# A nanobody against a bacterial DUF86 protein

A tryptophan sits among the aliphatic and charged side chains of a mostly helical patch on our target, a bacterial DUF86 domain-containing protein. The binder is a nanobody (VHH).

Target sequence: MAKDPKLYADHLLEAIANIEEDIAGHDFDSFRSDRRAKQLVERNLEIISEASRRLPDRLKAKENEIEWKAIAGIGNILRHDYHDSHPVILWETCKKDLARLKAAVIRIRRELAREKSRDRDLSL

Starting nanobody: QLQLVESGGGLVQAGGSMRLSCAASGSSGINNMGWHRQAPGKQRELVAAITFLVTSYDDSVKGRFTISRDNTKNTVYLQMNSLKVEDTAVYYCARKGDLSPEYKYWGQGTQVTVSS

Predicted starting complex, target first:
Amino acid sequence: MAKDPKLYADHLLEAIANIEEDIAGHDFDSFRSDRRAKQLVERNLEIISEASRRLPDRLKAKENEIEWKAIAGIGNILRHDYHDSHPVILWETCKKDLARLKAAVIRIRRELAREKSRDRDLSL
Amino acid sequence: QLQLVESGGGLVQAGGSMRLSCAASGSSGINNMGWHRQAPGKQRELVAAITFLVTSYDDSVKGRFTISRDNTKNTVYLQMNSLKVEDTAVYYCARKGDLSPEYKYWGQGTQVTVSS
């Protein structure tokens, strides 16, 4: 049977938390020169990408400020475009954009929990 | 060499709609792009931005403007609906620099005029 979509929301949120922890002591200049920090961020962005593809399309559609198609293809976007832009893209993602993705995924997880409760008929 | 070329501006009546396009040439991607505008006598302001995770908007245009991209055409769009006279400005497409997170590469601008 298909896995519970809430599990993928949890995996996504865990990967975001890992990124937040991994960059907590950096500014852009220290991040740009830290190969290991960049690699950890890239690894967690791929986890985010994989988990995002498993979230229900109907709920992702309600979060129209999130670039779900681009998130699903993160590896291709990072590789195709950017040894020159790569640290800026990673840094902006981590410092400016992840909070909005986090909030959207929390809303999706909450709605998944609400739908599961609604589907149960406690009056019968 | 990166070039950004805006198109689609012009004259439109208040309440109308218009779509701006920004074609990027060269080998660089369109993942950290923004639309800015500058009205006469005002500072240039960021109106909408697109990254590979999110879009964002100035409060004055939220709900009326939509930024989007087409990677196959290497083009970013600004769909502007419910236009107001105060939206009159020169609109610039911009991309962030490679070595700093500031907008560094700019198009020539396209005039949008909203008549009452």

All structures and binding changes here come from computational modelling, not measurement. Numbering is sequential along each chain and follows no antibody scheme.

Initially, the binder's CDR2 rests F52 and L53 on hydrophobic target residues and pairs its backbone with target E65 and E67, while CDR3 lies near target F28 and E92. Each step alters the template, meaning the best design so far.

## Step 1: G29T+D98F+P101K

Predicted affinity after G29T+D98F+P101K stands far below that of the template. Binder P101 originally rests against target F28 and E92, while binder G29 and D98 only graze the surface. The variant cannot be placed reliably, so no single change can be blamed.

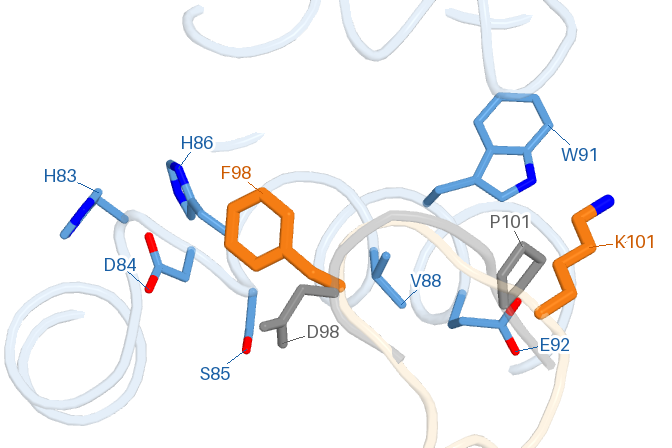
D98F+P101K overlaid on the template's pose near target S85, V88, W91 and E92, with old side chains gray, new ones orange and target residues blue. Throughout, dashed lines are the polar contacts of just the one model drawn; the text follows the consensus of the predictions, so the two can differ.

## Step 2: F52V+V54H+D98L

Let's talk about F52V+V54H+D98L. It greatly hurts predicted binding. In the template, binder F52 meets target I77, L78 and I89, and binder V54 lies against target D97 and R100. Shrinking one and enlarging the other may unseat CDR2, but there is no dependable pose to check.

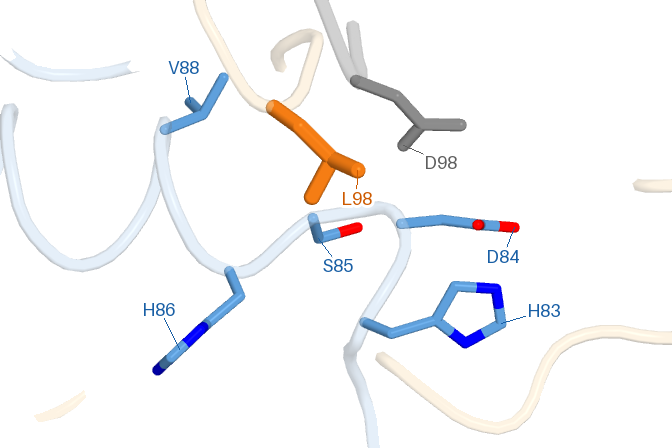
D98L overlaid on the template's pose near target S85, H86 and V88.

## Step 3: T51Y+L53K+P101Y

Once T51Y+L53K+P101Y is introduced, the modelled interaction weakens sharply, and the binder's position becomes uncertain. In the template, binder T51 hydrogen-bonds to target D97, and binder L53 nestles among target I71, T93 and L98. Burying lysine there is plausibly costly, though either bulky tyrosine could contribute.

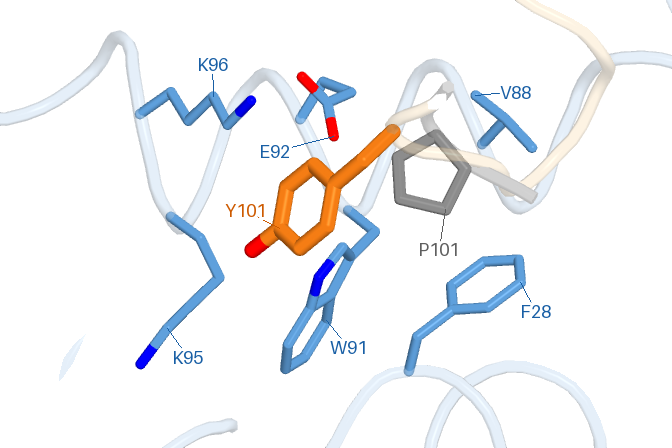
P101Y overlaid on the template's pose near target F28, W91 and E92.

## Step 4: F52L

Predicted affinity after F52L stands far above that of the template. Leucine keeps the contact with target I77 and trades L78 and I89 for I74. Binder L53 now reaches target L101, and binder D98 meets target S85, suggesting that the smaller side chain lets the nanobody settle more snugly. F52L is carried forward.

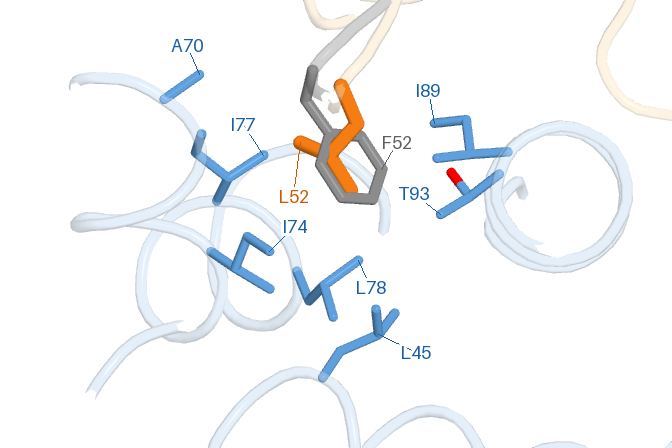
F52L among target I74, I77, L78 and I89.

## Step 5: L52H+T55L+P101D

Consider L52H+T55L+P101D. It helps predicted binding and becomes the template. Binder H52 leaves target I74 and I77 for I89, E92 and T93, hydrogen-bonding to E92 and, through its backbone, to D97. Binder L55 keeps its backbone bond to target E65 and adds packing there, while binder D101 just brushes target K96. Binder L53 gains target A70 but loses L98 and L101. This step cannot apportion the credit.

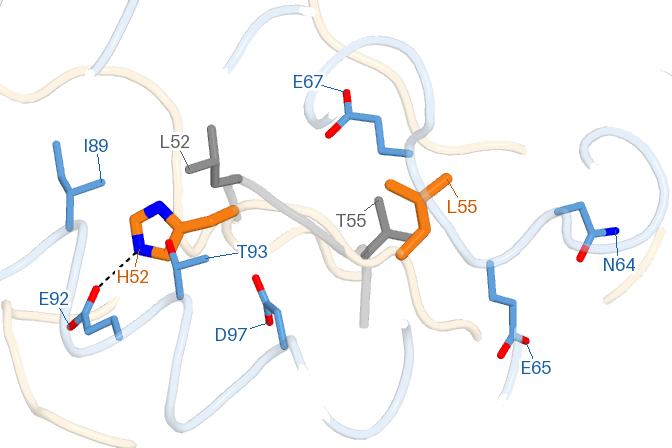
L52H+T55L with target E65, E67, I89, E92 and T93.

## Step 6: L53N

Once L53N is introduced, the predicted interaction weakens drastically, leaving no trustworthy pose. Binder L53 lies against target A70, I71, T93 and D97. Asparagine is similar in size but polar, so this pocket probably needs a hydrophobic occupant.

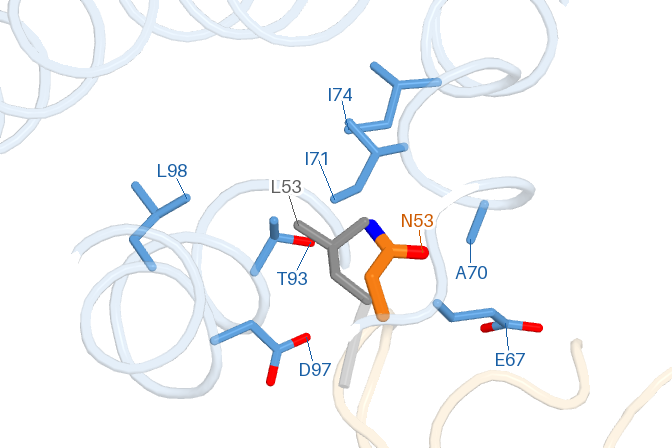
L53N overlaid on the template's pose among target A70, I71, T93 and D97.

## Step 7: G29H+T51S+L53F

Computed affinity after G29H+T51S+L53F stands above that of the template, and all three changes are kept. Binder F53 gives up target A70 but adds I74, L98 and L101, preserving its backbone bonds. Binder S51 retains the hydrogen bond to target D97, and binder H29 skims target S85 and I89. A better-filled pocket is a likely explanation, although L53F is not isolated.

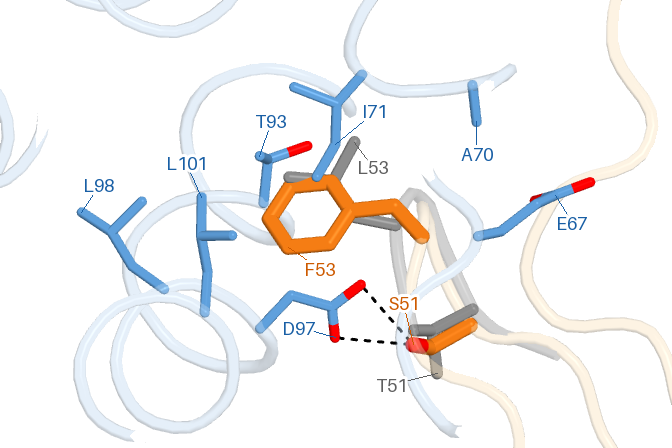
L53F+T51S with target I71, T93, D97, L98 and L101.

## Step 8: D98N

Let's talk about D98N. It leaves predicted binding about the same, so the template stays. Both side chains lean on target V88, which suggests that the charge at binder position 98 matters little.

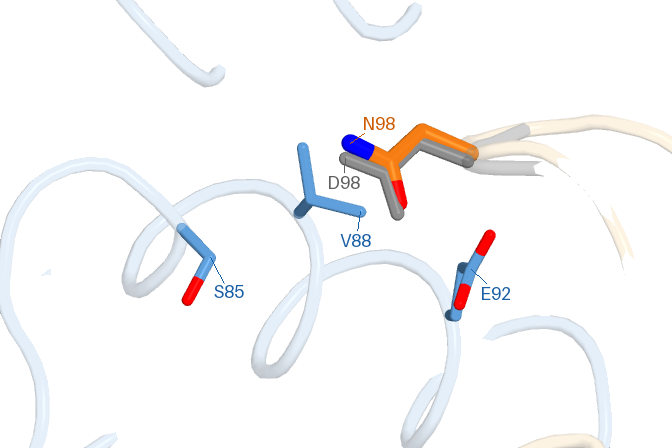
D98N beside target S85, V88 and E92.

## Step 9: H52L

Once H52L is introduced, the modelled interaction weakens. Leucine returns to target I74 and I77, surrendering histidine's hydrogen bonds to target E92 and T93. Binder L55 also loses its packing against target E65, while binder S27 gains a bond to target H83. Leucine outperforms phenylalanine in step 4, but here a compact ring that both packs and hydrogen-bonds appears better still.

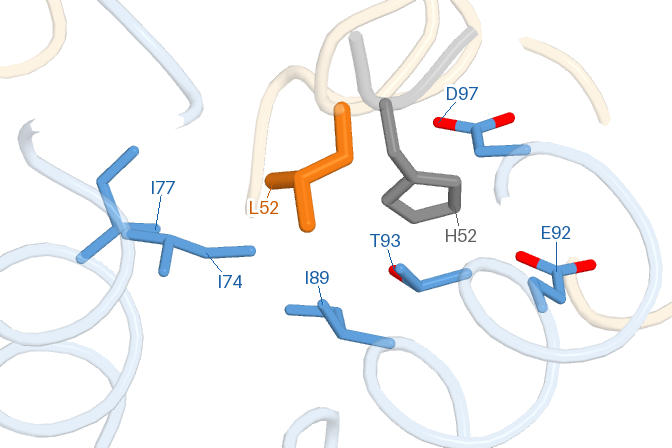
H52L among target I74, I77, E92 and T93.

## Step 10: S28K+D98S+L99I

Predicted affinity after S28K+D98S+L99I stands below that of the template. Binder K28 gains a hydrogen bond to target H83, and binder I99 keeps leucine's contacts with target F28, V88 and E92. However, binder S98 scarcely reaches target V88, and binder H52 and L55 lose packing against target T93 and E67, respectively. These scattered losses may outweigh the new bond.

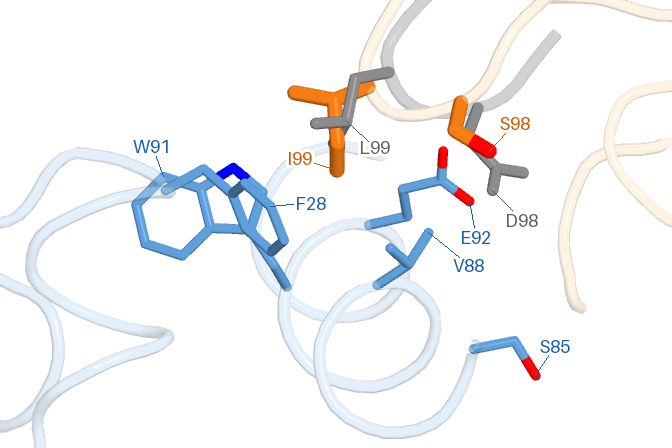
L99I+D98S near target F28, V88 and E92.

## Step 11: H52L+F53W+D101K

Take H52L+F53W+D101K. It badly hurts predicted binding. Binder W53 keeps phenylalanine's contacts and also reaches target L45, but binder L52 lacks histidine's side-chain hydrogen bonds. The template's D101 forms a salt bridge with target K96, which a like-charged lysine cannot make. Those polar losses probably matter, and tryptophan may also crowd the pocket.

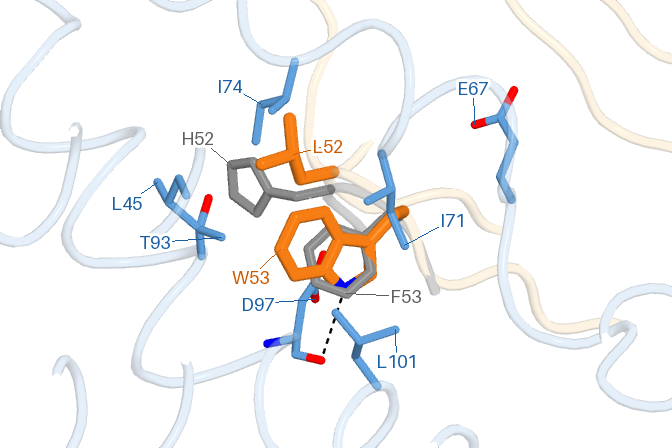
F53W+H52L among target L45, I71, I74, T93 and D97.

## Step 12: S100Q

Once S100Q is introduced, the predicted interaction persists essentially unaltered, and the template keeps serine. Either residue only grazes target E92 and K96, so there seems little to gain or lose.

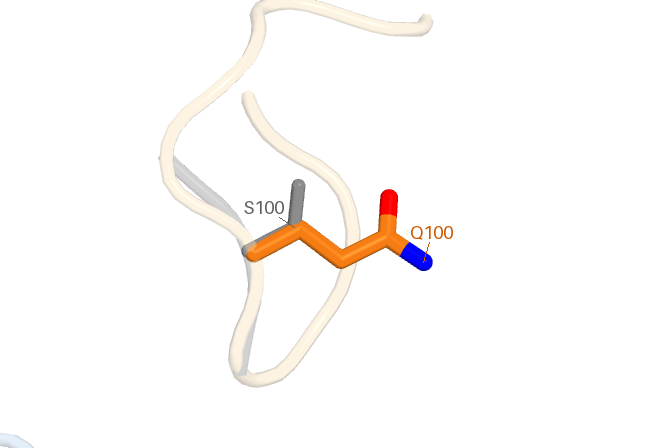
S100Q, with no target residue close enough to be drawn.

## Step 13: S28L+V54S+D98V

Expected affinity after S28L+V54S+D98V stands far below that of the template. Binder S54 stays against target R100 but exchanges valine's packing on target D97 for hydrogen bonds. Binder L28 finds no lasting partner, and binder V98 still meets target V88. Hydrogen bonds must compete with water and may not repay the lost packing, though the contacts do not clearly explain so large a drop.

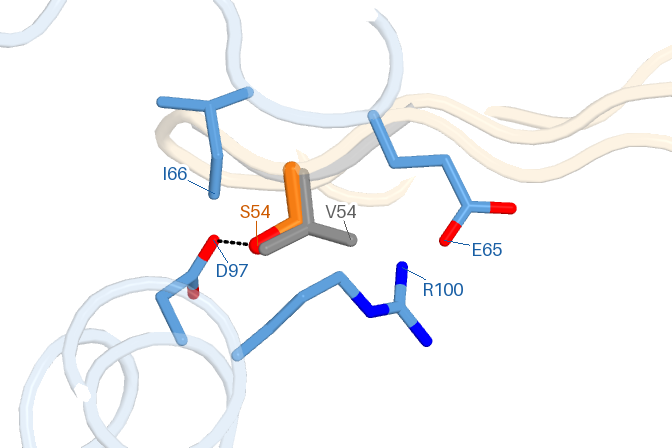
V54S beside target E65, I66, D97 and R100.

## Step 14: F53W+D98F+L99F

Let's talk about F53W+D98F+L99F. It severely hurts modelled binding, and no reliable pose emerges. Binder F53 already occupies the hydrophobic pocket, while binder D98 and L99 both sit against target V88. Enlarging all three may demand more room than the surface offers.

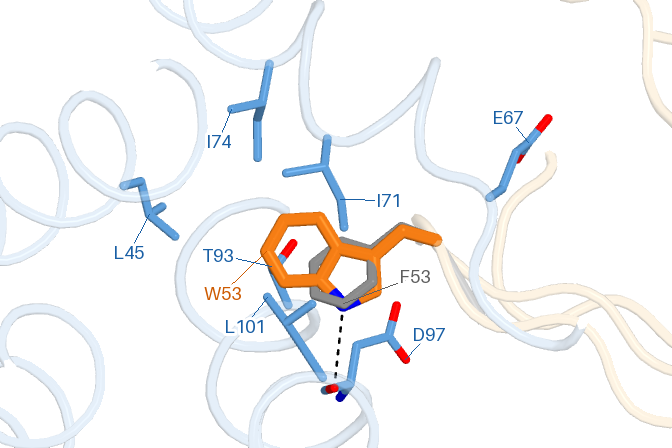
F53W with target L45, I71, I74 and L101.

## Step 15: D101E

Once D101E is introduced, the computed interaction remains much as it is, and the template is unchanged. Both acids form the salt bridge with target K96, whose flexible side chain presumably accommodates the extra length.

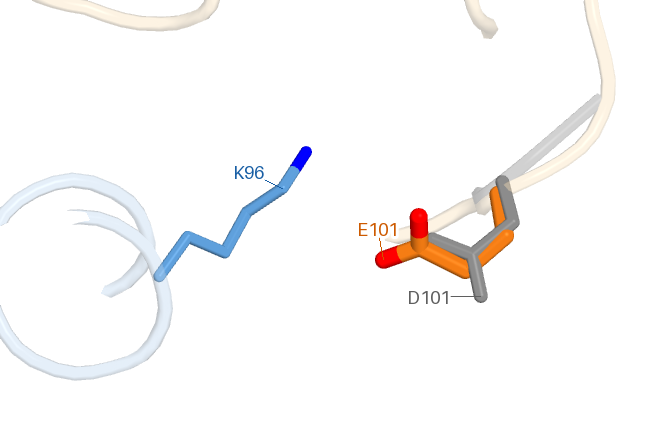
D101E beside target K96.

## Step 16: H29S+F53W+L99F

Predicted affinity after H29S+F53W+L99F stands far below that of the template. Binder S29 loses only glancing contacts, while binder W53 and F99 keep their predecessors' partners and add target L45 and W91, respectively. Contacts alone do not explain the loss. Crowding is possible, since touching more residues need not mean fitting better.

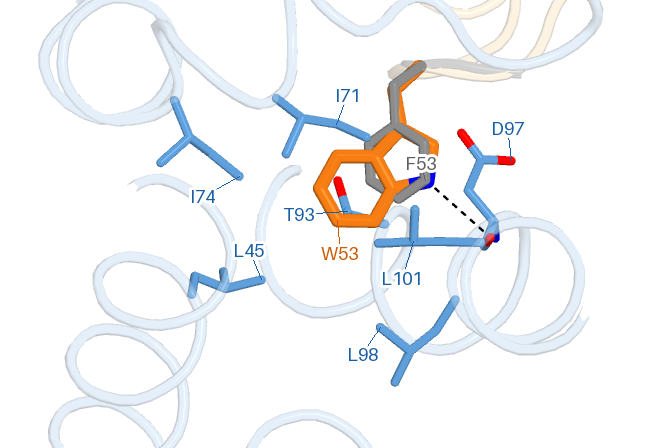
F53W surrounded by target L45, I71, I74, L98 and L101.

## Step 17: L99Y

Consider L99Y. It hurts predicted binding. Tyrosine still meets target F28 and V88, but loses leucine's packing and backbone hydrogen bond with target E92. Binder D98 also slips off target V88, suggesting that the larger ring displaces this stretch of CDR3.

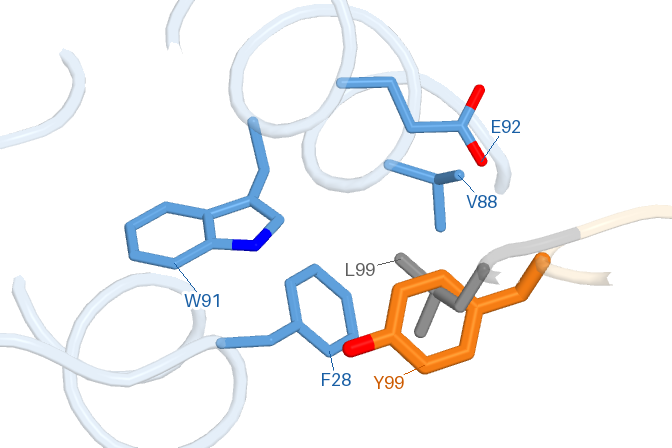
L99Y near target F28, V88, W91 and E92.

## Step 18: N32D+L99S+S100D

Once N32D+L99S+S100D is introduced, the predicted interaction weakens greatly. Binder S99 hydrogen-bonds to target E92 but gives up the hydrophobic contacts with F28 and V88. Binder D32 trades asparagine's bond to target E92 for a salt bridge with target K96, while binder D100 stays peripheral. Binder H52 also loses target I89 and its hydrogen bond to E92. Lost packing and extra negative charge near that glutamate may both contribute.

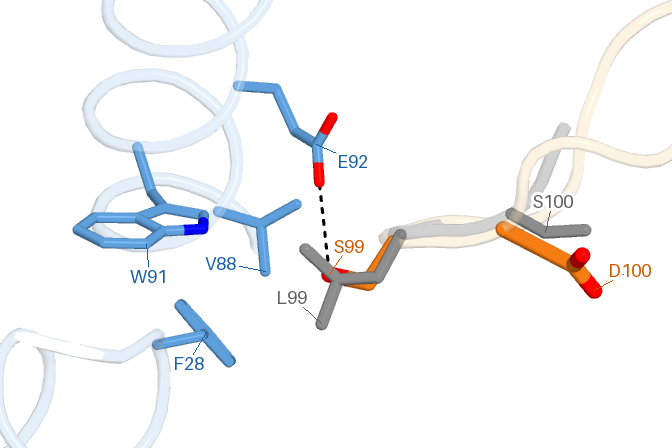
L99S+S100D near target F28, V88, W91 and E92.

## What this target wants from a binder

The best design is the template from step 7, predicted to bind far better than the start. It carries G29H+T51S+F52H+L53F+T55L+P101D, with position 52 reaching histidine by way of leucine.

Final nanobody: QLQLVESGGGLVQAGGSMRLSCAASGSSHINNMGWHRQAPGKQRELVAAISHFVLSYDDSVKGRFTISRDNTKNTVYLQMNSLKVEDTAVYYCARKGDLSDEYKYWGQGTQVTVSS

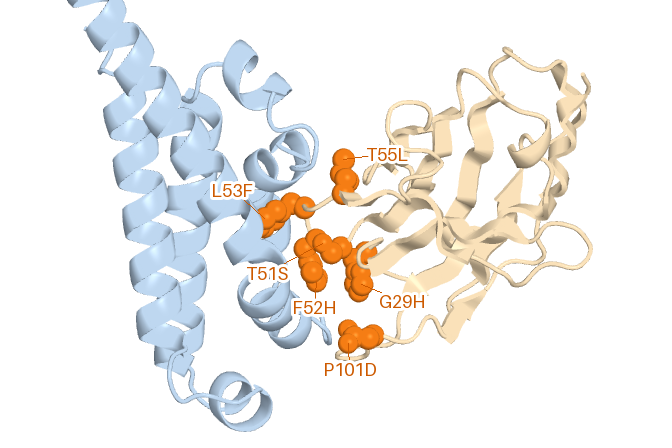
The whole final complex, with the target pale blue, the binder pale orange and side chains that differ from the start as orange spheres.

The predictions favor a CDR2 that combines packing with hydrogen bonds. Binder position 53 suits a hydrophobic side chain, phenylalanine in the best design, in the pocket lined by target I71, I74, L98 and L101. Next door, they favor histidine at 52, bonding to target E92 and T93. In support, binder S51 offers a hydroxyl to target D97, binder V54 covers target D97 and R100, and the backbones of binder F53 and L55 pair with target E67 and E65. Outside this loop, binder N32 bonds to target E92, and framework R69 forms a salt bridge with target E67.

In CDR3, the predictions favor leucine at 99 against target F28, V88 and E92, and either acid at 101 facing target K96. Position 98 accepts aspartate or asparagine, and 100 accepts serine or glutamine.

They argue against a polar residue at binder position 53 and tyrosine at 99. Tryptophan at 53, serine at 54, phenylalanine or serine at 99, and lysine at 101 also look best avoided, though each appears only alongside other changes.